Reading a minibinder interface on an odorant-binding protein

The surface this binder covers is a patch of helices and adjoining loops on general odorant-binding protein 99b-like, from Culicinae mosquitoes. It mixes leucines, methionines and an isoleucine with polar and charged side chains. The binder, a 93-residue miniprotein, meets it with helices 1 and 3.

Target sequence: MLRTIKFLTLLWFFGTAFDIPVEAGEILNHLINSCSQGLAVTEELAERYRRIDFPDDPTTKCVLRCMALTLGVYDDKNGIHMGNTWLMFRGERTSPADEKEFAEQHYRCIERNLNRVARRDYCGRVYGTYLCYREEFQALVHKMRRLSGLV

Starting binder: MPPDDFEKRQQRALLEAAAVMLRKLLDALLDRDDDDEDNEKFVDEAREMLERLAEAMENGPSDEDFYELFRAAVRLIFKIMWYLDDNDDEDDD

Co-folded model of the target and the binder:
Amino acid sequence: MLRTIKFLTLLWFFGTAFDIPVEAGEILNHLINSCSQGLAVTEELAERYRRIDFPDDPTTKCVLRCMALTLGVYDDKNGIHMGNTWLMFRGERTSPADEKEFAEQHYRCIERNLNRVARRDYCGRVYGTYLCYREEFQALVHKMRRLSGLV
Amino acid sequence: MPPDDFEKRQQRALLEAAAVMLRKLLDALLDRDDDDEDNEKFVDEAREMLERLAEAMENGPSDEDFYELFRAAVRLIFKIMWYLDDNDDEDDD
Repeated sequence: MLRTIKFLTLLWFFGTAFDIPVEAGEILNHLINSCSQGLAVTEELAERYRRIDFPDDPTTKCVLRCMALTLGVYDDKNGIHMGNTWLMFRGERTSPADEKEFAEQHYRCIERNLNRVARRDYCGRVYGTYLCYREEFQALVHKMRRLSGLV
Repeated sequence: MPPDDFEKRQQRALLEAAAVMLRKLLDALLDRDDDDEDNEKFVDEAREMLERLAEAMENGPSDEDFYELFRAAVRLIFKIMWYLDDNDDEDDD
């Protein structure tokens, strides 16, 4: 019995080690897969999402809303959580003046993009917000991939 | 298949993904021969989070505990990533 338990434990470790993606986007890929359930995500769209390509279509907007909800950077009632978003894209390495400028630039972009989006169109509002962070998000994913040794 | 079974498998996969990333970041922190207090704090935080993630994956957290834990893990991952990037020394000019 002890030998069987140890053998199963070793197989579990080896299985997870071989099956665990080492890509920087591994969290992202699982988040995308989780948020694609129950939505009409085609294989073509899923492949685009893995390349950090989120086209302007109704399905993609709702996948992004689910992702933002799960990450805790957004909720339908309050919109984007600027503090959590700042920590995600900048950490605490920059000065208070840079933090203020970052927030002001993104608020202005969000205001422009959401000007014609209905308040109850939560998926559309998340998409308009995402466009203001798209370059930072792509840079973050590339950094994750580099640090995980997948570059 | 019941929807709650599928959701719990997805939650477990997300916790596993966070743990894998955090282990790689911990290895990077430990490879730095550095007396920096922040480096030592992040090592301790990564080890504590990895224990929480392992416990949660073994026990199957509630939805509320999953979201709280996953968001905490992701926040720590980003903090360490930015800390390590700050110390990336490329002095070619």

Every structure and outcome here comes from computation rather than measurement, so any effect on binding is at best an informed guess. Each mutant is built from the best design so far, called the baseline, and compared with it. Its swaps are dropped unless it becomes the new baseline. All swaps are in the binder, and because they come in pairs, neither partner can take sole credit or blame.

1. What do R71E and D85S do on helix 3? Binder R71 hydrogen-bonds to the backbone of target L69 and T70, while binder D85 forms salt bridges with target K143 and R146. The mutant ranks far worse. E71 touches only target G72, and S85 trades the salt bridges for a hydrogen bond to target K143. Glutamate cannot donate a hydrogen bond to a backbone carbonyl and serine has no charge, so both swaps plausibly cost something.

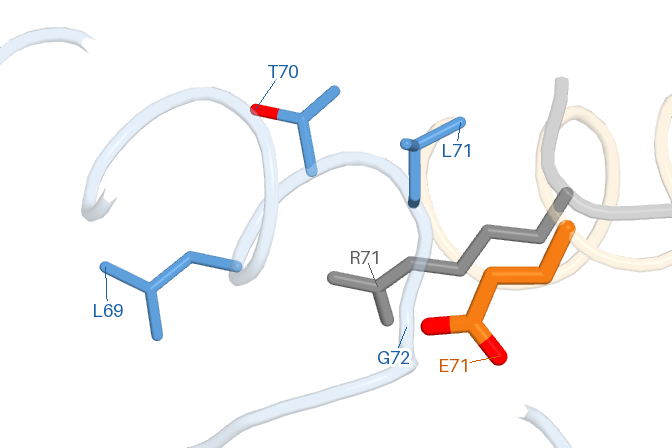
R71E beside target L69, T70, L71 and G72, with the old side chain gray, the new one orange and target residues blue. Only one of the repeated predictions is pictured each time, with dashes for its possible hydrogen bonds; the text counts only contacts that most of the models share.

2. How does the binder respond to A18Q and F78R? Its A18, on helix 1, grazes target I27, and its F78, on helix 3, rests against target M88 and L140. This pair is computed to be strongly unfavorable. The mutant cannot be placed reliably, so its contacts are unknown. A likely difficulty is pushing a charged arginine against hydrophobic side chains.

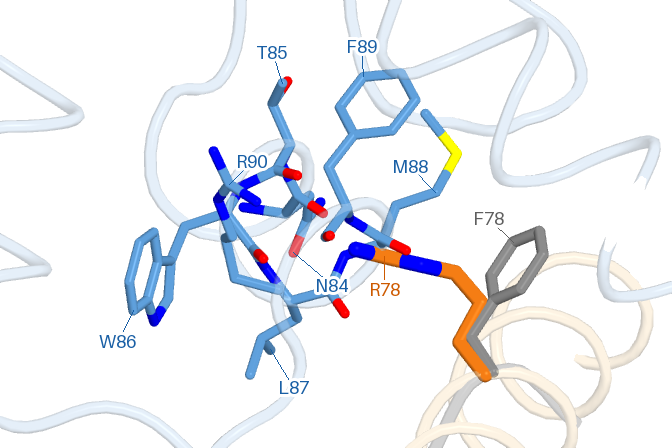
F78R overlaid on the baseline pose, near target N84, L87, M88 and F89.

3. What if two helix 3 arginines become glutamines, through R71Q and R75Q? Binder R71 bonds to the backbone of target L69 and T70, and binder R75 only brushes target N84 and L87. The mutant ranks better and becomes the baseline. Q71 keeps a hydrogen bond to the target's T70 backbone, while Q75 bonds to target N84 and leans on L87. Binder W82 now bonds to the target's L87 backbone, although salt bridges to target R146 and R93 disappear. Neutral amides seem to suit these sites, perhaps because they offer hydrogen bonds without bringing charge close to leucines.

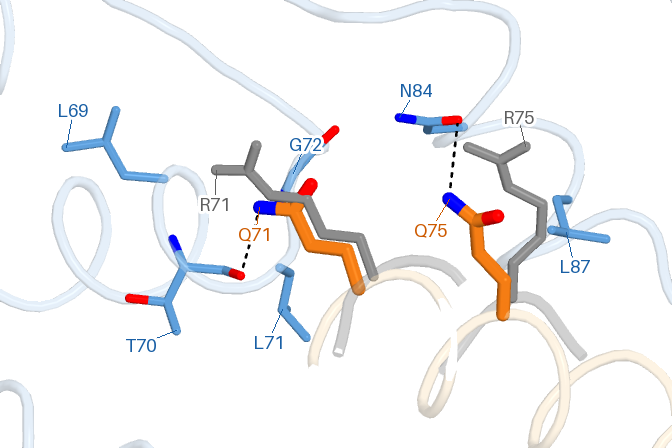
R71Q and R75Q with target L69, T70, L71, G72, N84 and L87.

4. How do F78Y and D85L fare on helix 3? Binder F78 lies against target M88 and L140, and binder D85 pairs with target K143. The result ranks far below the baseline, with no dependable binding position. Tyrosine may put a hydroxyl where it has no partner, and leucine cannot make the salt bridge.

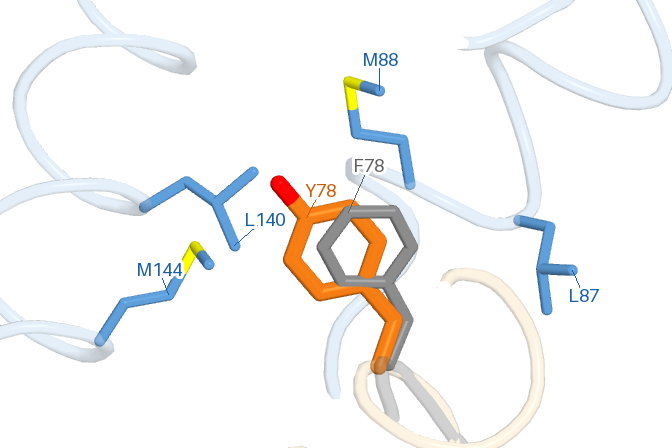
F78Y overlaid on the baseline pose, with target L87, M88, L140 and M144.

5. What happens when neighboring acids on helix 3 change through D85T and D86H? Binder D85 bridges to target K143, whereas binder D86 sits near the like charge of target E92. Together the swaps are computed to be highly unfavorable. H86 settles against target E92, but T85 hardly reaches target K143. Any relief from repulsion apparently fails to offset the lost charge pair.

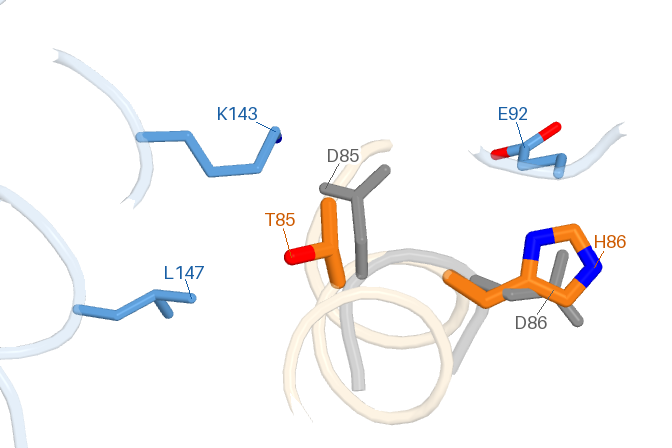
D85T and D86H with target E92, K143 and L147.

6. What comes of V20A on helix 1 and K79I on helix 3? Binder V20 touches target A24, and binder K79 lies along target L87. This mutant ranks much worse. Neither new residue keeps a consistent contact, and binder W82 loses its bond to the target's L87 backbone. Both replacements are shorter and may simply fall out of reach.

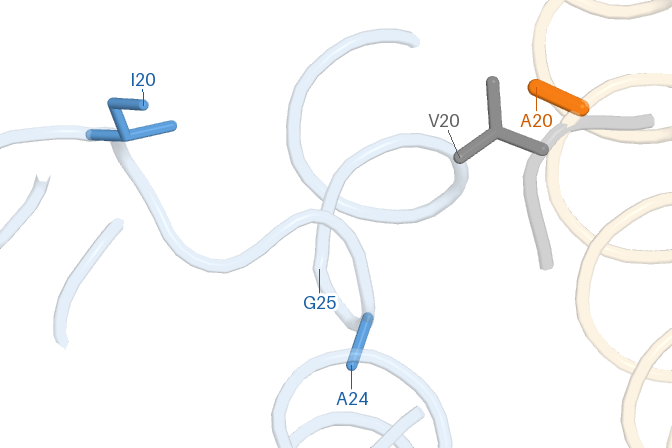
V20A with target I20, A24 and G25.

7. Can a tryptophan move along helix 3, through Q75W and W82N? Binder Q75 bonds to target N84, while binder W82 bonds to the target's L87 backbone and spreads across M88 to G91, L140 and K143. The exchange is computed to be very unfavorable, and the binder shifts. W75 touches target N84 and L87 without a hydrogen bond, and N82 retains only target G91 and K143. A small amide probably cannot replace the broad indole ring.

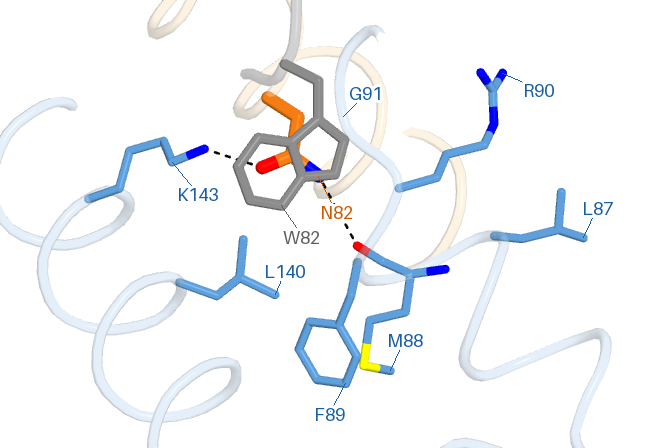
W82N with target L87 to G91, L140 and K143.

8. What is the effect of V20F on helix 1 with Q71E on helix 3? Binder V20 contacts target A24, and binder Q71 bonds to the target's T70 backbone. The mutant ranks far worse, and its placement is uncertain. As in mutant 1, glutamate removes a hydrogen-bond donor, and the phenyl ring may also crowd the target.

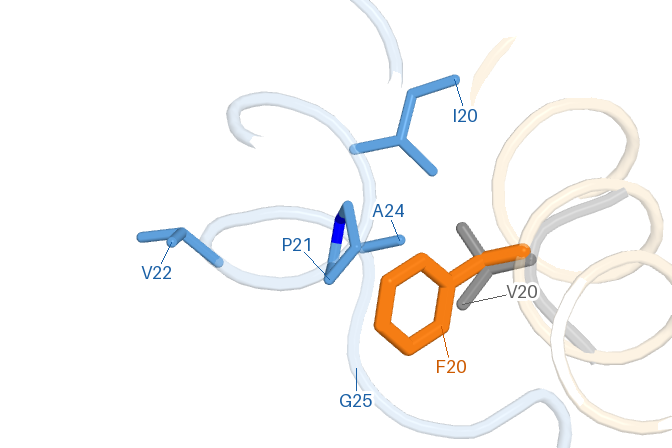
V20F overlaid on the baseline pose, with target I20, P21, V22, A24 and G25.

9. How does helix 3 take Y67F and F70P? Both original binder rings rest on target T70. The swaps are computed to be strongly unfavorable, and no trustworthy complex emerges. Proline is the likelier cause, since it removes a ring and tends to break helices, but the lost tyrosine hydroxyl could matter too.

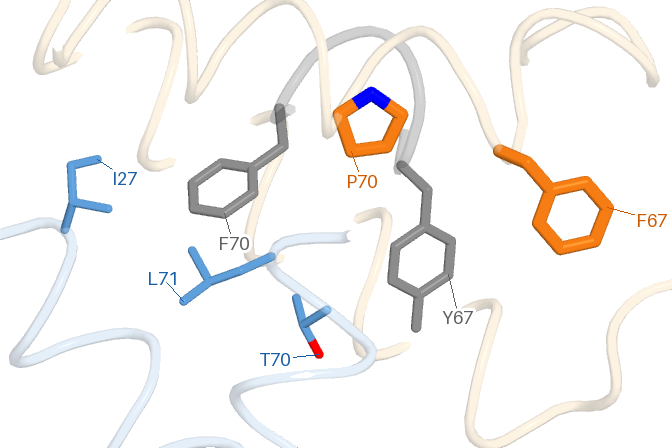
F70P and Y67F with target I27, T70 and L71.

10. What do the charges of A13R and A17E bring to helix 1? Binder A13 skims target H30, and binder A17 fits against target I27 and H30. This design ranks much worse than the baseline. R13 still only skims target H30, while E17 hydrogen-bonds to it but loses target I27. Binder M21 also leaves target M144, and binder Q71 loses its backbone bond. The longer side chains may disturb the close fit enough to outweigh the new bond.

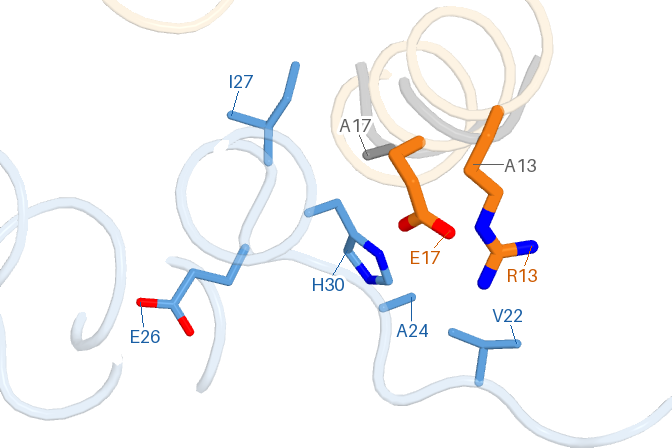
A17E and A13R with target V22, A24, E26, I27 and H30.

11. What about exchanging hydrophobic shapes with V20I and F70L? Binder V20, on helix 1, meets target A24, and binder F70, on helix 3, meets target T70. The mutant ranks far worse and sits in a shifted position. Binder I20 touches target G25 and binder L70 still reaches target T70, but binder Q71 loses its backbone bond. Shape may matter here as much as hydrophobicity, though the contacts do not show which swap moves the binder.

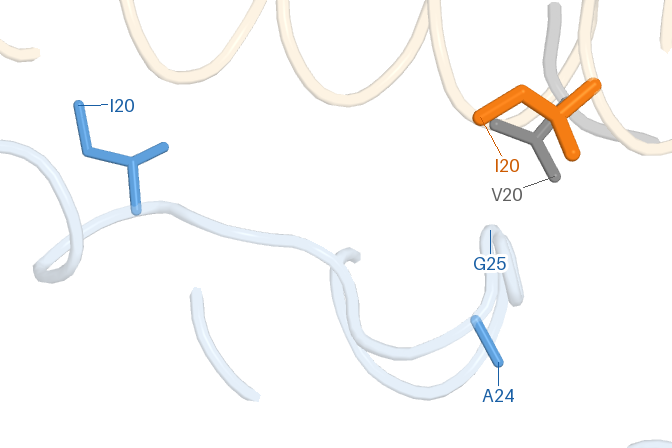
V20I with target I20, A24 and G25.

12. What follows from reversing charges on helix 1 with E16R and K24E? Binder E16 has no lasting target contact, and binder K24 touches target S148. The pair is computed to be unfavorable, and the binder docks differently. R16 grazes target S34 and Q37, while E24 bonds to target H30, touches I27 and approaches the negative E26. Repulsion may contribute, but the changed arrangement makes the cause hard to identify.

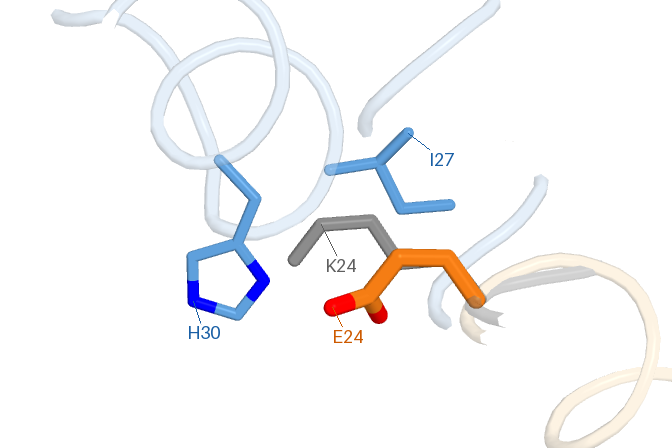
K24E with target I27 and H30, the baseline binder overlaid on the mutant's pose.

13. How do M81K and D85N affect helix 3? Binder M81 nestles among target K143, M144 and L147, and binder D85 pairs with that same lysine. The mutant ranks far worse, without a credible placement. Presumably the new lysine suits neither the hydrophobic neighbors nor target K143, while asparagine keeps the shape of aspartate but loses its charge.

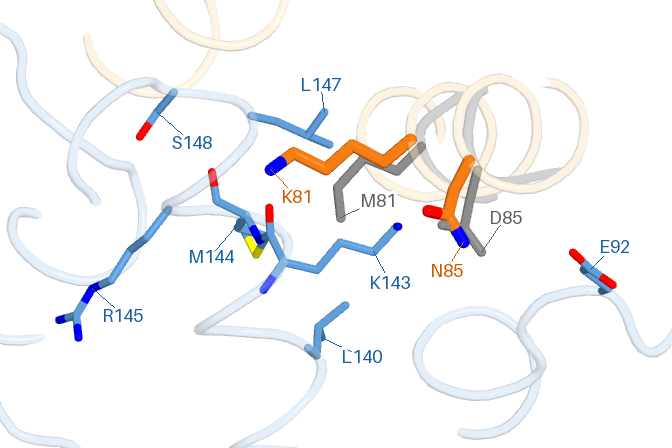
M81K and D85N overlaid on the baseline pose, with target E92, L140, K143, M144 and L147.

14. What happens with F70L and D85Y on helix 3? Binder F70 contacts target T70, and binder D85 holds the salt bridge to target K143. The combination is computed to be very unfavorable, and where it docks is unclear. It repeats two losses seen in earlier low-ranking mutants, the ring at 70 and the charge at 85, so either could be responsible.

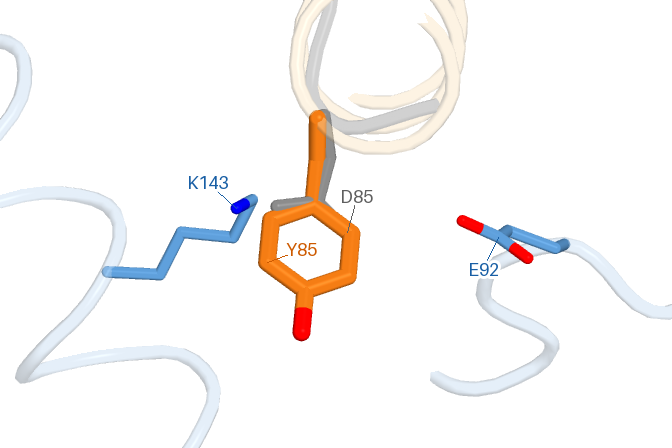
D85Y overlaid on the baseline pose, with target E92 and K143.

15. What do P2N and M21F change? Binder P2, in a loop, makes no regular target contact, and binder M21, on helix 1, lies between target I27 and M144. The mutant ranks better and takes over as the baseline. N2 stays clear of the target, while F21 gives up target I27, keeps M144 and adds L147 and S148. The flat ring plausibly covers this largely hydrophobic helix face more fully, although a contribution from P2N cannot be excluded.

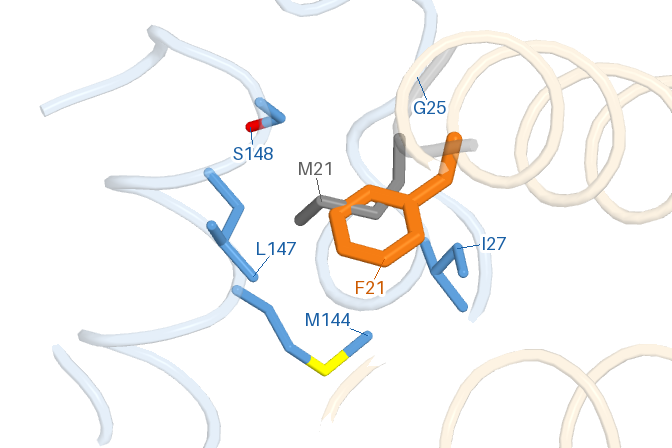
M21F with target G25, I27, M144, L147 and S148.

16. How do W82H and D88E fare on helix 3? Binder W82 bonds to the target's L87 backbone and touches R90, G91, L140 and K143, whereas binder D88 has no persistent contact. The mutant ranks far worse, and the binder shifts. H82 keeps no stable hold on the target, and E88 reaches target R146. As with asparagine in mutant 7, a smaller side chain seems unable to span the tryptophan's site.

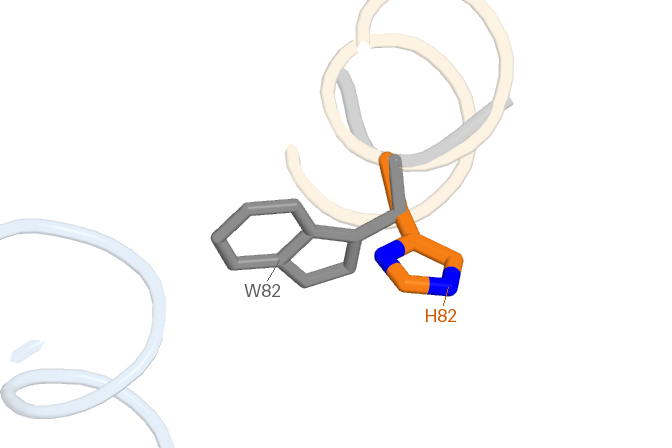
W82H, with the baseline binder overlaid on the mutant's pose.

The best design overall is mutant 15, carrying P2N, M21F, R71Q and R75Q. It ranks far better than the start, and its interface is predicted with confidence.

Final binder: MNPDDFEKRQQRALLEAAAVFLRKLLDALLDRDDDDEDNEKFVDEAREMLERLAEAMENGPSDEDFYELFQAAVQLIFKIMWYLDDNDDEDDD

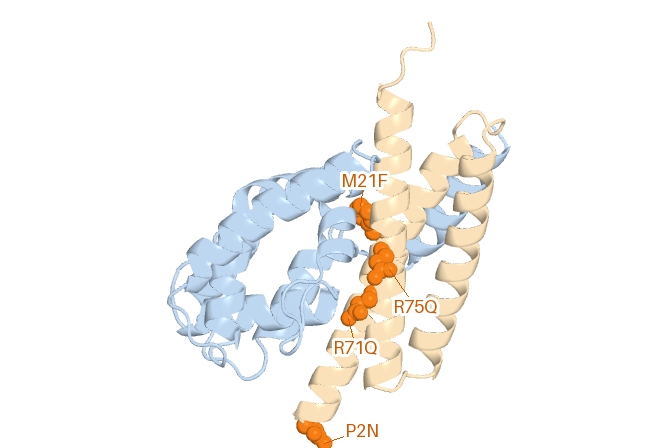
The whole final complex, with the target pale blue, the binder pale orange and side chains that differ from the start as orange spheres.

What does this target want from a binder? The predictions favor a hydrophobic center, with binder F21, F78 and M81 covering target M88, L140, M144 and L147. They favor tryptophan at binder 82, combining a broad ring with a hydrogen bond to the target's L87 backbone. Around this center, they favor neutral glutamines at binder 71 and 75, facing the target's L69 and T70 backbone and L87 respectively, and aspartate at 85 opposite target K143. The preferred designs also keep binder Y67 and F70 against target T70, a small A17 by target I27 and H30, and binder V20 and K79.

With the caution that every swap had a partner, the predictions argue against charged or polar groups at binder 78 and 81, glutamate at 71, smaller residues at 70 and 82, long charged side chains at 13 and 17, and removing the charge at 85.